Nanobody substitutions against ferredoxin

Target, ferredoxin: MKIIHSVEKCIGCGLCASICPDFWEMEDNDNKAHLKGQKSETEEEKEIIEESCAKEAAESCPVQAIEIL

Starting nanobody, numbered sequentially along the chain: QVQLVEYGGGSVQAGGYLRLSCVASGSIGGYIYMGWYRQAPGKERELVASILSSGRIFYADSVKGRFTISRDNAKNTVYLQMNSLKPEDTAVYYCAAVPEEDPGKLYWGQGTQVTVSS

The two are predicted to dock like this:
């Protein structure tokens, strides 16, 4: 299964990084959340075996910037 | 234009309590997200608690069981009840919100100081 994170939609609330610090971190340059180690301006992807905290992060995002496929 | 104003900051002794409120104005449709953040000197701003229009609530581990977030949608107001305050809670507390009509931007208040002395 795959996490899709729309950095373009992200508003920088920090909720996903607080819920799921294993996968998300806040980046100082753009004040947005990113999948760890990624710095795209548009869209990021990560392959995962289990949803873990990512499901809660996706459901909690106020702008629905996170999908799990 | 969305504006946020925080109230209720002040100085208390450790073990005390404070209640913050944040009044949001400028949106016709209400707010999908309202949250409290704090920034202590020399530290990064951190999310303390948040509440979605759906009723979904988040608390940072450092405040669970001591702080309670709530909102009054008729008044477009979010509250933070802070109990069992510790010196480590000393910070400027900021309100933030996302309007339903313009979900592409997070709006910020100017902050209110909370000081907890031992």

Nothing here is measured in the lab: the structures and the effect of each substitution are all predictions.

Step 1. With arginine in place of the nanobody's Tyr33, in silico affinity falls far below that of the starting design, the first reference. In CDR1, Tyr33 rests against the target's Cys13 and Pro62, whereas the variant has no reliable bound structure. A charge is probably hard to accommodate on this nonpolar patch.

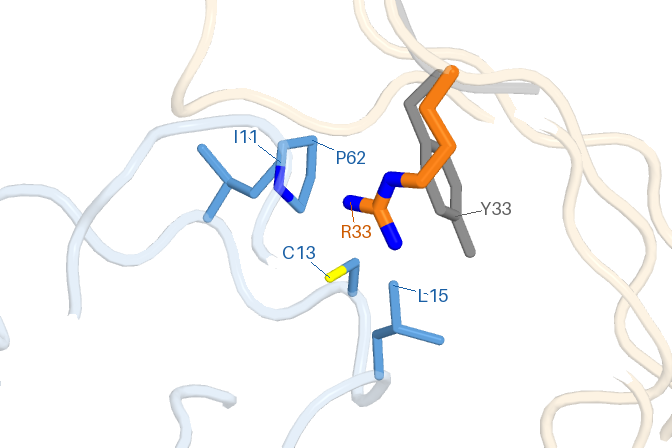
Arginine in place of Tyr33, laid onto the reference pose, with the old side chain gray, the new one orange and target Ile11, Cys13, Leu15 and Pro62 blue. Only one of the repeated predictions is pictured each time, with dashes for its possible hydrogen bonds; some don't hold up in repeat predictions, and the text doesn't count them.

Step 2. Threonine in place of Arg56 is predicted to be unfavorable for binding. The CDR2 arginine forms a salt bridge with the target's Glu59 and lies against its Ser60. Threonine, short and uncharged, loses the bridge and only grazes that serine. The nanobody's Val98 also loses contact with target Ile11.

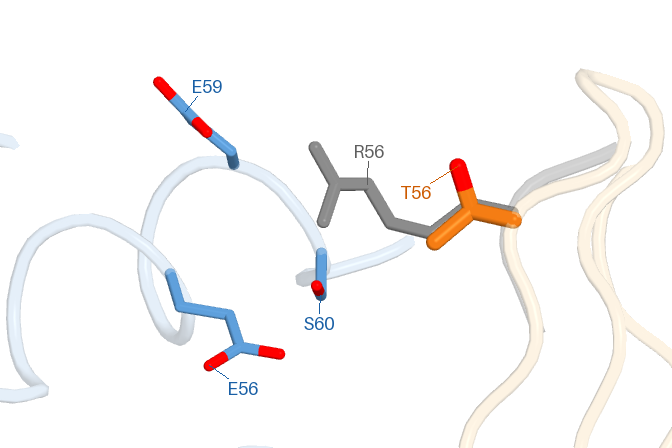
Threonine in place of Arg56, with target Glu56, Glu59 and Ser60.

Step 3. Our calculations indicate that aspartate in place of Tyr33, with lysine in place of Ser50, strongly disfavors complex formation. The ring that covers target Cys13 and Pro62 is gone, and a long, charged side chain replaces a CDR2 serine that just reaches target Leu15. No dependable complex emerges, and either charge could be responsible.

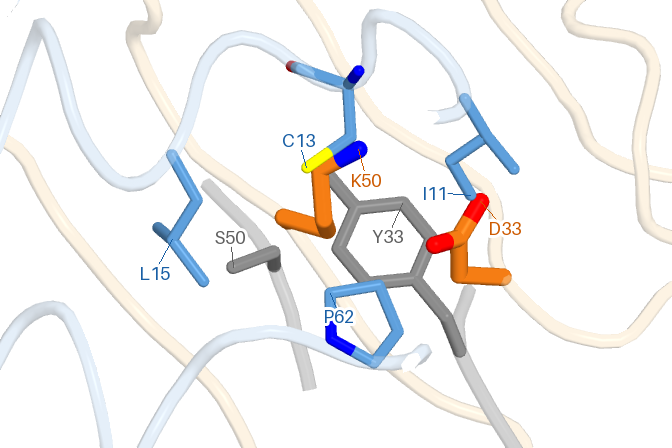
Aspartate in place of Tyr33 and lysine in place of Ser50, with target Ile11, Cys13, Leu15 and Pro62.

Step 4. Asparagine in place of Ser54, tyrosine in place of Phe58 and phenylalanine in place of Val98 are together flagged for a predicted affinity gain. In CDR2, position 54 makes no lasting contact either way, and both rings at 58 lie on the target's helical Leu15, Ser18 and Ile19. In CDR3, Phe98 keeps target Ile11 and also reaches its Val63, which may help, though this step cannot separate the three. Elsewhere, framework Glu44 is no longer near the like-charged target Asp28, and the nanobody's Leu52 leaves target Ser60. This variant becomes the reference.

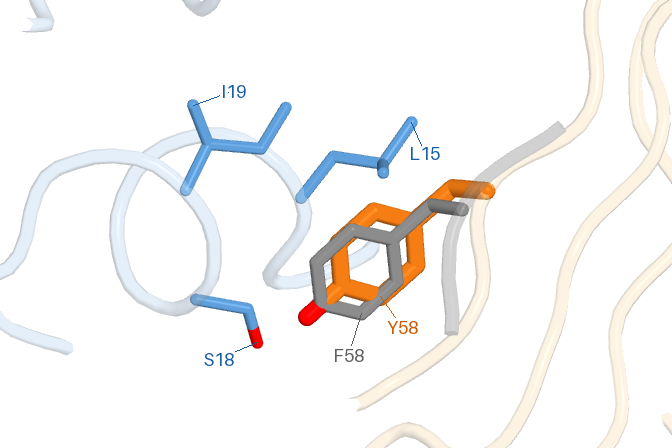
Tyrosine in place of Phe58, with target Leu15, Ser18 and Ile19.

Step 5. With glutamate in place of Tyr33 and valine in place of Leu52, in silico affinity declines sharply relative to the reference. Both original side chains touch the target's Pro62, and the variant cannot be placed with confidence. Charging one and shortening the other plausibly strips that proline of its nonpolar cover.

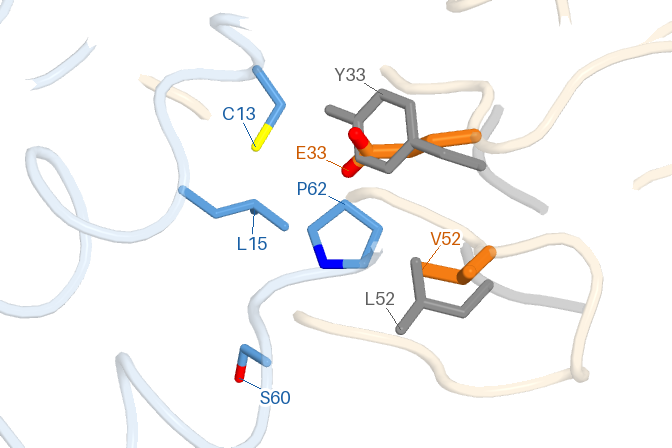
Glutamate in place of Tyr33 and valine in place of Leu52, with target Cys13, Leu15, Ser60 and Pro62.

Step 6. Serine in place of Arg56 is modelled as unfavorable for binding. Arginine lies along the target's Glu59 and Ser60, with a salt bridge to the first and a hydrogen bond to the second. Serine holds neither and, like threonine, seems to lack the necessary reach and charge.

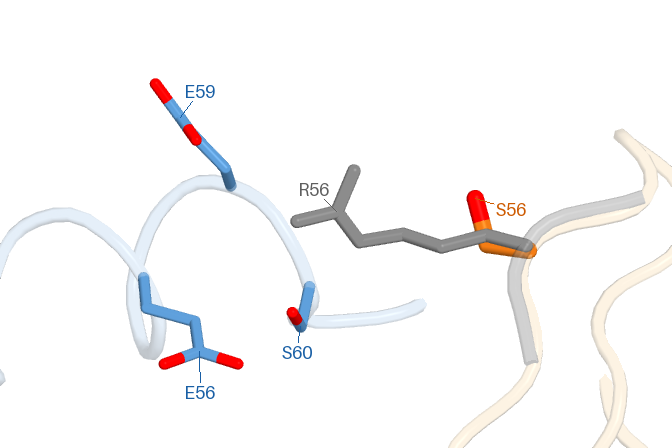
Serine in place of Arg56, with target Glu56, Glu59 and Ser60.

Step 7. Our calculations indicate that lysine in place of Leu106 strongly disfavors complex formation. The CDR3 leucine sits against Ile11 and Cys13 in a target loop, while the lysine variant finds no reliable placement. The likely cost is burying a charge on a hydrophobic surface.

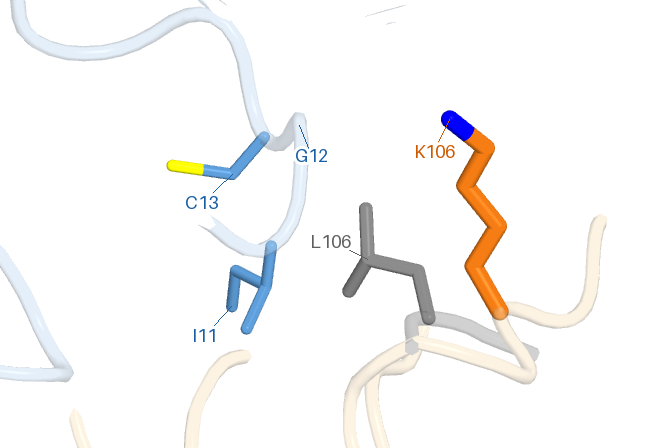
Lysine in place of Leu106, with target Ile11, Gly12 and Cys13.

Step 8. Phenylalanine in place of Lys105 is flagged as making little difference to predicted affinity. This CDR3 lysine only brushes the target's Ile11, and the ring makes no consistent contact, so little is lost or gained. The reference keeps its lysine.

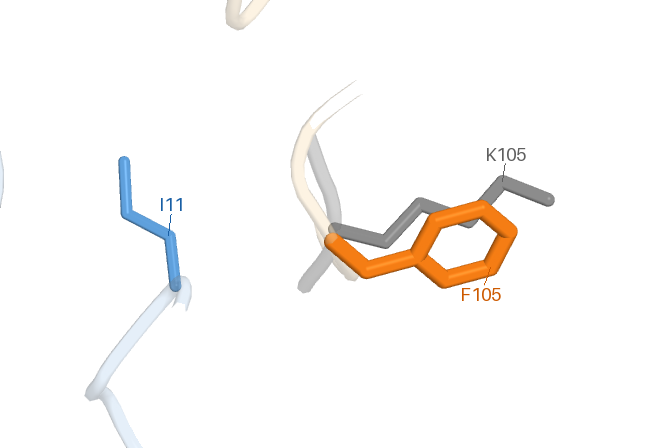
Phenylalanine in place of Lys105, with target Ile11.

Step 9. With leucine in place of Ser50, phenylalanine in place of Leu52 and lysine in place of Arg56, in silico affinity drops far below the reference. The original CDR2 residues respectively graze target Leu15, cover its Pro62 and pair with its Glu59. The variant gives no trustworthy complex, so crowding and a lost salt bridge both remain possible causes.

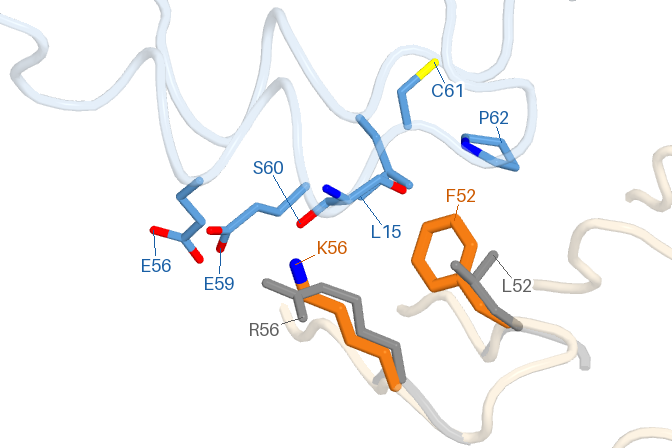
Lysine in place of Arg56 and phenylalanine in place of Leu52, laid onto the reference pose, with target residues including Leu15, Glu59, Ser60 and Pro62.

Step 10. Valine in place of Phe98 is predicted to be unfavorable for binding. Valine still meets the target's Ile11 but falls short of its Val63. The nanobody's Leu106 also loses target Ile11, and framework Glu44 again approaches target Asp28. This lone reversal suggests that Phe98 supplies at least part of the gain in step 4.

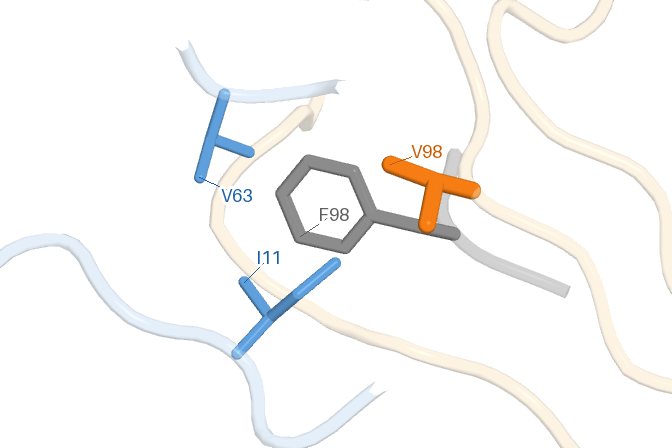
Valine in place of Phe98, with target Ile11 and Val63.

Step 11. Our calculations indicate that asparagine in place of Tyr58, with serine in place of Gly104, strongly disfavors complex formation. Asn58 keeps target Leu15 and Ile19 but loses Ser18 on the same helix. In CDR3, Gly104 skims target Cys10 and Ile11, and serine only the latter. The nanobody's Leu52 shifts from target Pro62 to Ser60, and its Glu44 nears target Asp28. A small amide probably covers the helix less well than a ring, though the serine may also contribute.

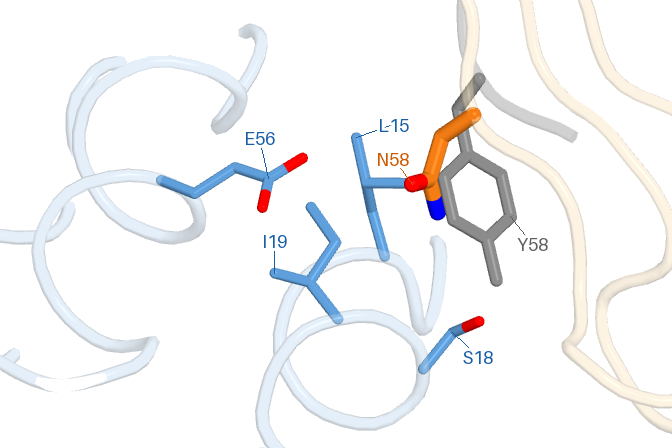
Asparagine in place of Tyr58, with target Leu15, Ser18, Ile19 and Glu56.

Step 12. With methionine in place of Lys105, in silico affinity improves over the reference. Where lysine hardly meets the target, methionine settles against its Ile11, Asn31 and Lys32. The neighboring nanobody Leu106 gains a backbone-to-backbone hydrogen bond with target Ile11 and contact with target Gly12. Since phenylalanine brings no gain here, flexibility and shape probably matter alongside hydrophobicity. Met105 joins the reference.

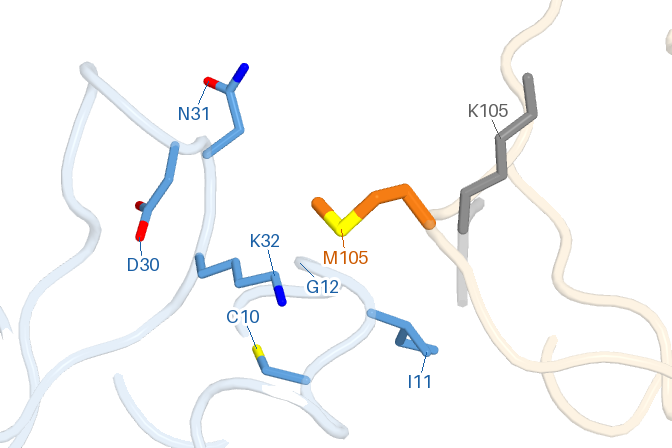
Methionine in place of Lys105, with target Cys10, Ile11, Gly12, Asp30, Asn31 and Lys32.

Step 13. Phenylalanine in place of Ser50, with tryptophan in place of Phe98, is flagged for a large loss of predicted affinity. Ser50 lightly touches target Leu15, and Phe98 already spans target Ile11 and Val63. The variant has no convincing bound arrangement, perhaps because one or both larger rings do not fit.

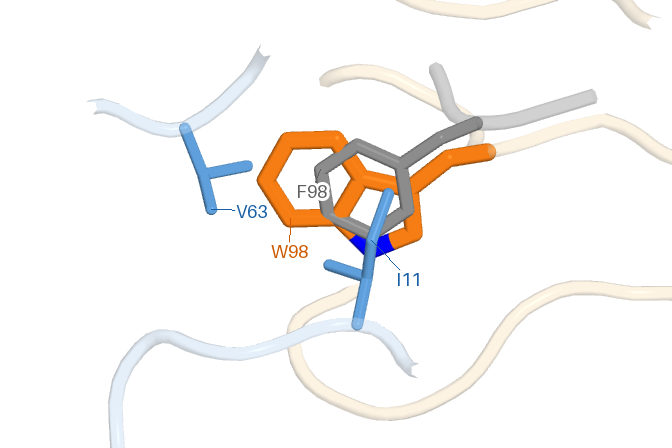
Tryptophan in place of Phe98, with target Ile11 and Val63.

Step 14. Phenylalanine in place of Tyr33 is predicted to be neutral for binding. Both rings lie against the target's Cys13, Leu15 and Pro62, suggesting that the ring does the work and the hydroxyl is dispensable. The reference is unchanged.

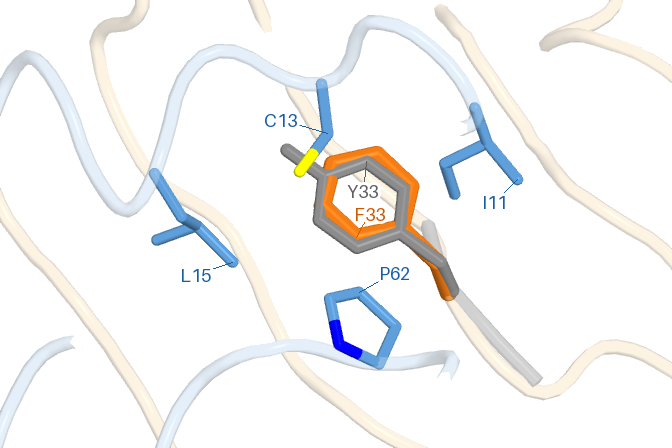
Phenylalanine in place of Tyr33, with target Ile11, Cys13, Leu15 and Pro62.

Step 15. Our calculations indicate that isoleucine in place of Gly30, with phenylalanine in place of Tyr33, favors complex formation. Phe33 keeps the tyrosine's contacts, and position 30, also in CDR1, has no persistent contact before or after. Given step 14, the gain appears to need Ile30, alone or with Phe33, but the contacts do not explain it. Both substitutions enter the reference.

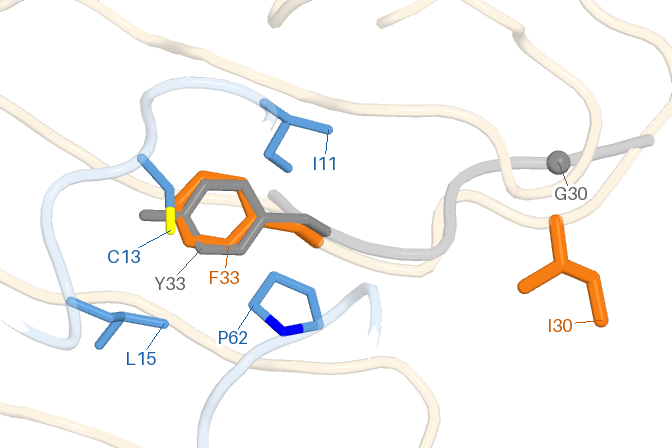
Phenylalanine in place of Tyr33 and isoleucine in place of Gly30, with target Ile11, Cys13, Leu15 and Pro62.

Step 16. Phenylalanine in place of Tyr58, valine in place of Phe98 and arginine in place of Met105 are together flagged for a large predicted affinity loss. Phe58 keeps the helix contacts, but Val98 and Arg105 merely graze target Ile11, and the nanobody's Leu106 loses its hydrogen bond to that residue. Its Phe33 also leaves target Leu15, and its Leu52 trades target Pro62 for Ser60. A loosened CDR3 is the likely cause, though no substitution is isolated.

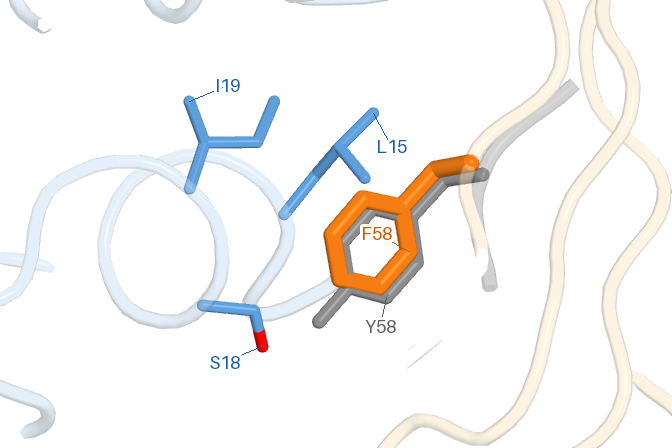
Phenylalanine in place of Tyr58, with target Leu15, Ser18 and Ile19.

Step 17. With tyrosine in place of Leu106, in silico affinity declines steeply relative to the reference. Leucine fits against target Ile11, Gly12 and Cys13 and makes the backbone hydrogen bond, whereas tyrosine only brushes target Asn31. The nanobody's Phe98 loses target Val63, and its Met105 loses target Ile11 and Asn31, as if the bulkier ring pushes CDR3 away.

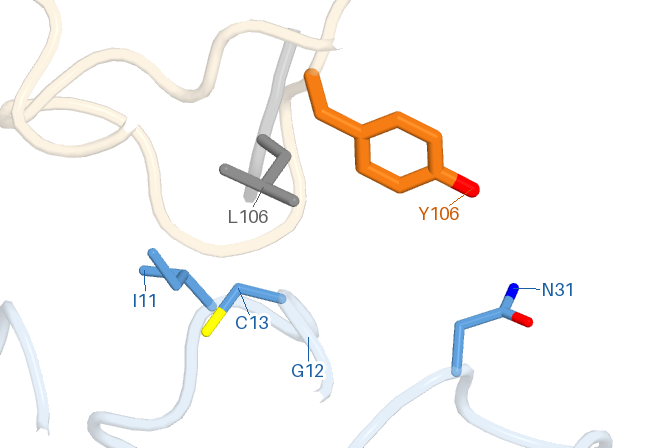
Tyrosine in place of Leu106, with target Ile11, Gly12, Cys13 and Asn31.

Step 18. Lysine in place of Arg56, with phenylalanine in place of Gly104, is modelled as unfavorable for binding. Lysine keeps target Ser60 but forms no salt bridge with target Glu59, and Phe104 gives up glycine's light touch on target Ile11. Positive charge alone may not replace arginine's longer, forked side chain, although either substitution could cause the loss.

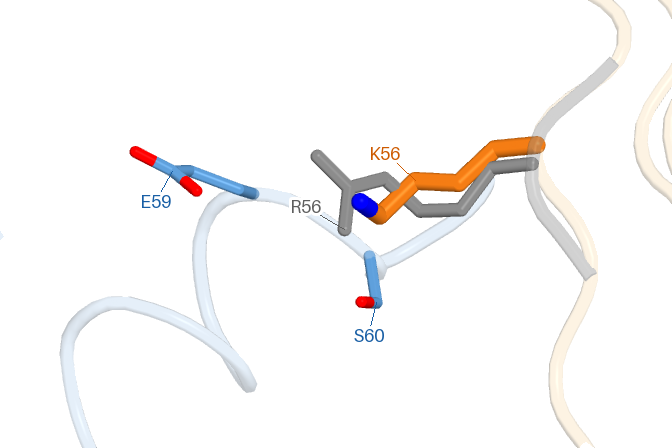
Lysine in place of Arg56, with target Glu59 and Ser60.

Step 19. Our calculations indicate that aspartate in place of Phe98 strongly disfavors complex formation. Aspartate keeps target Ile11 but loses target Val63. The nanobody's Phe33 picks up that isoleucine, while its Met105 loses target Ile11, Asn31 and Lys32. A carboxylate probably suits this hydrophobic patch poorly and unsettles nearby CDR3 packing.

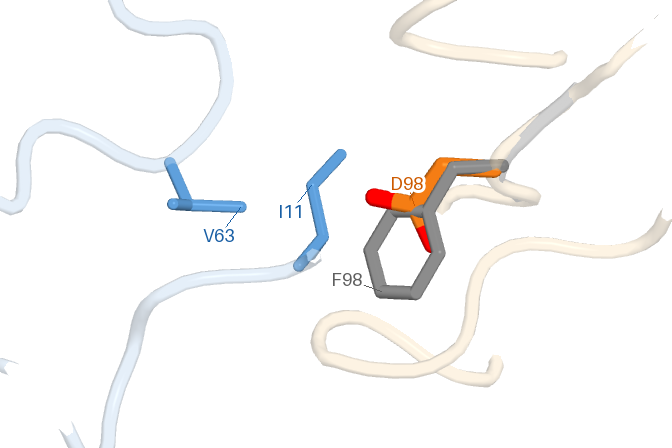
Aspartate in place of Phe98, with target Ile11 and Val63.

The best design is the reference from step 15, carrying Ile30, Phe33, Asn54, Tyr58, Phe98 and Met105. Its interface is confidently modelled, and its predicted binding is far better than the starting design's.

Final nanobody: QVQLVEYGGGSVQAGGYLRLSCVASGSIGIYIFMGWYRQAPGKERELVASILSNGRIYYADSVKGRFTISRDNAKNTVYLQMNSLKPEDTAVYYCAAFPEEDPGMLYWGQGTQVTVSS

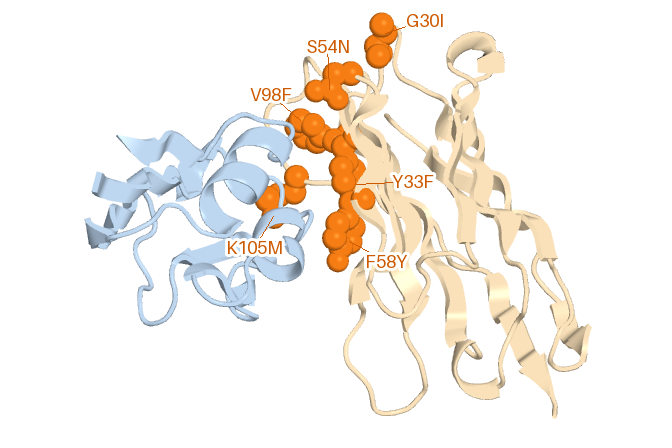
The whole final complex, with the target pale blue, the nanobody pale orange and side chains that differ from the start as orange spheres.

The predictions favor a mostly hydrophobic binding face with one salt bridge. They favor an aromatic ring at nanobody position 33 over target Cys13, Leu15 and Pro62, another at 58 over target Leu15, Ser18 and Ile19, and arginine at 56 to pair with target Glu59. In CDR3 they favor surrounding target Ile11 with phenylalanine at 98, flexible methionine at 105 and leucine at 106, whose backbone hydrogen-bonds to it. The nanobody's Leu52 adds contact with target Pro62, while framework Tyr37 and Leu47, never varied, meet target Cys13 and Leu15 respectively. Isoleucine at 30 appears helpful without a steady contact.

The predictions argue against charge at nanobody positions 33, 98 and 106, short side chains at 56 and 98, and tyrosine at 106. Larger residues at 50, replacements at 52, asparagine at 58 and tryptophan at 98 also call for caution, though each appears only alongside other substitutions.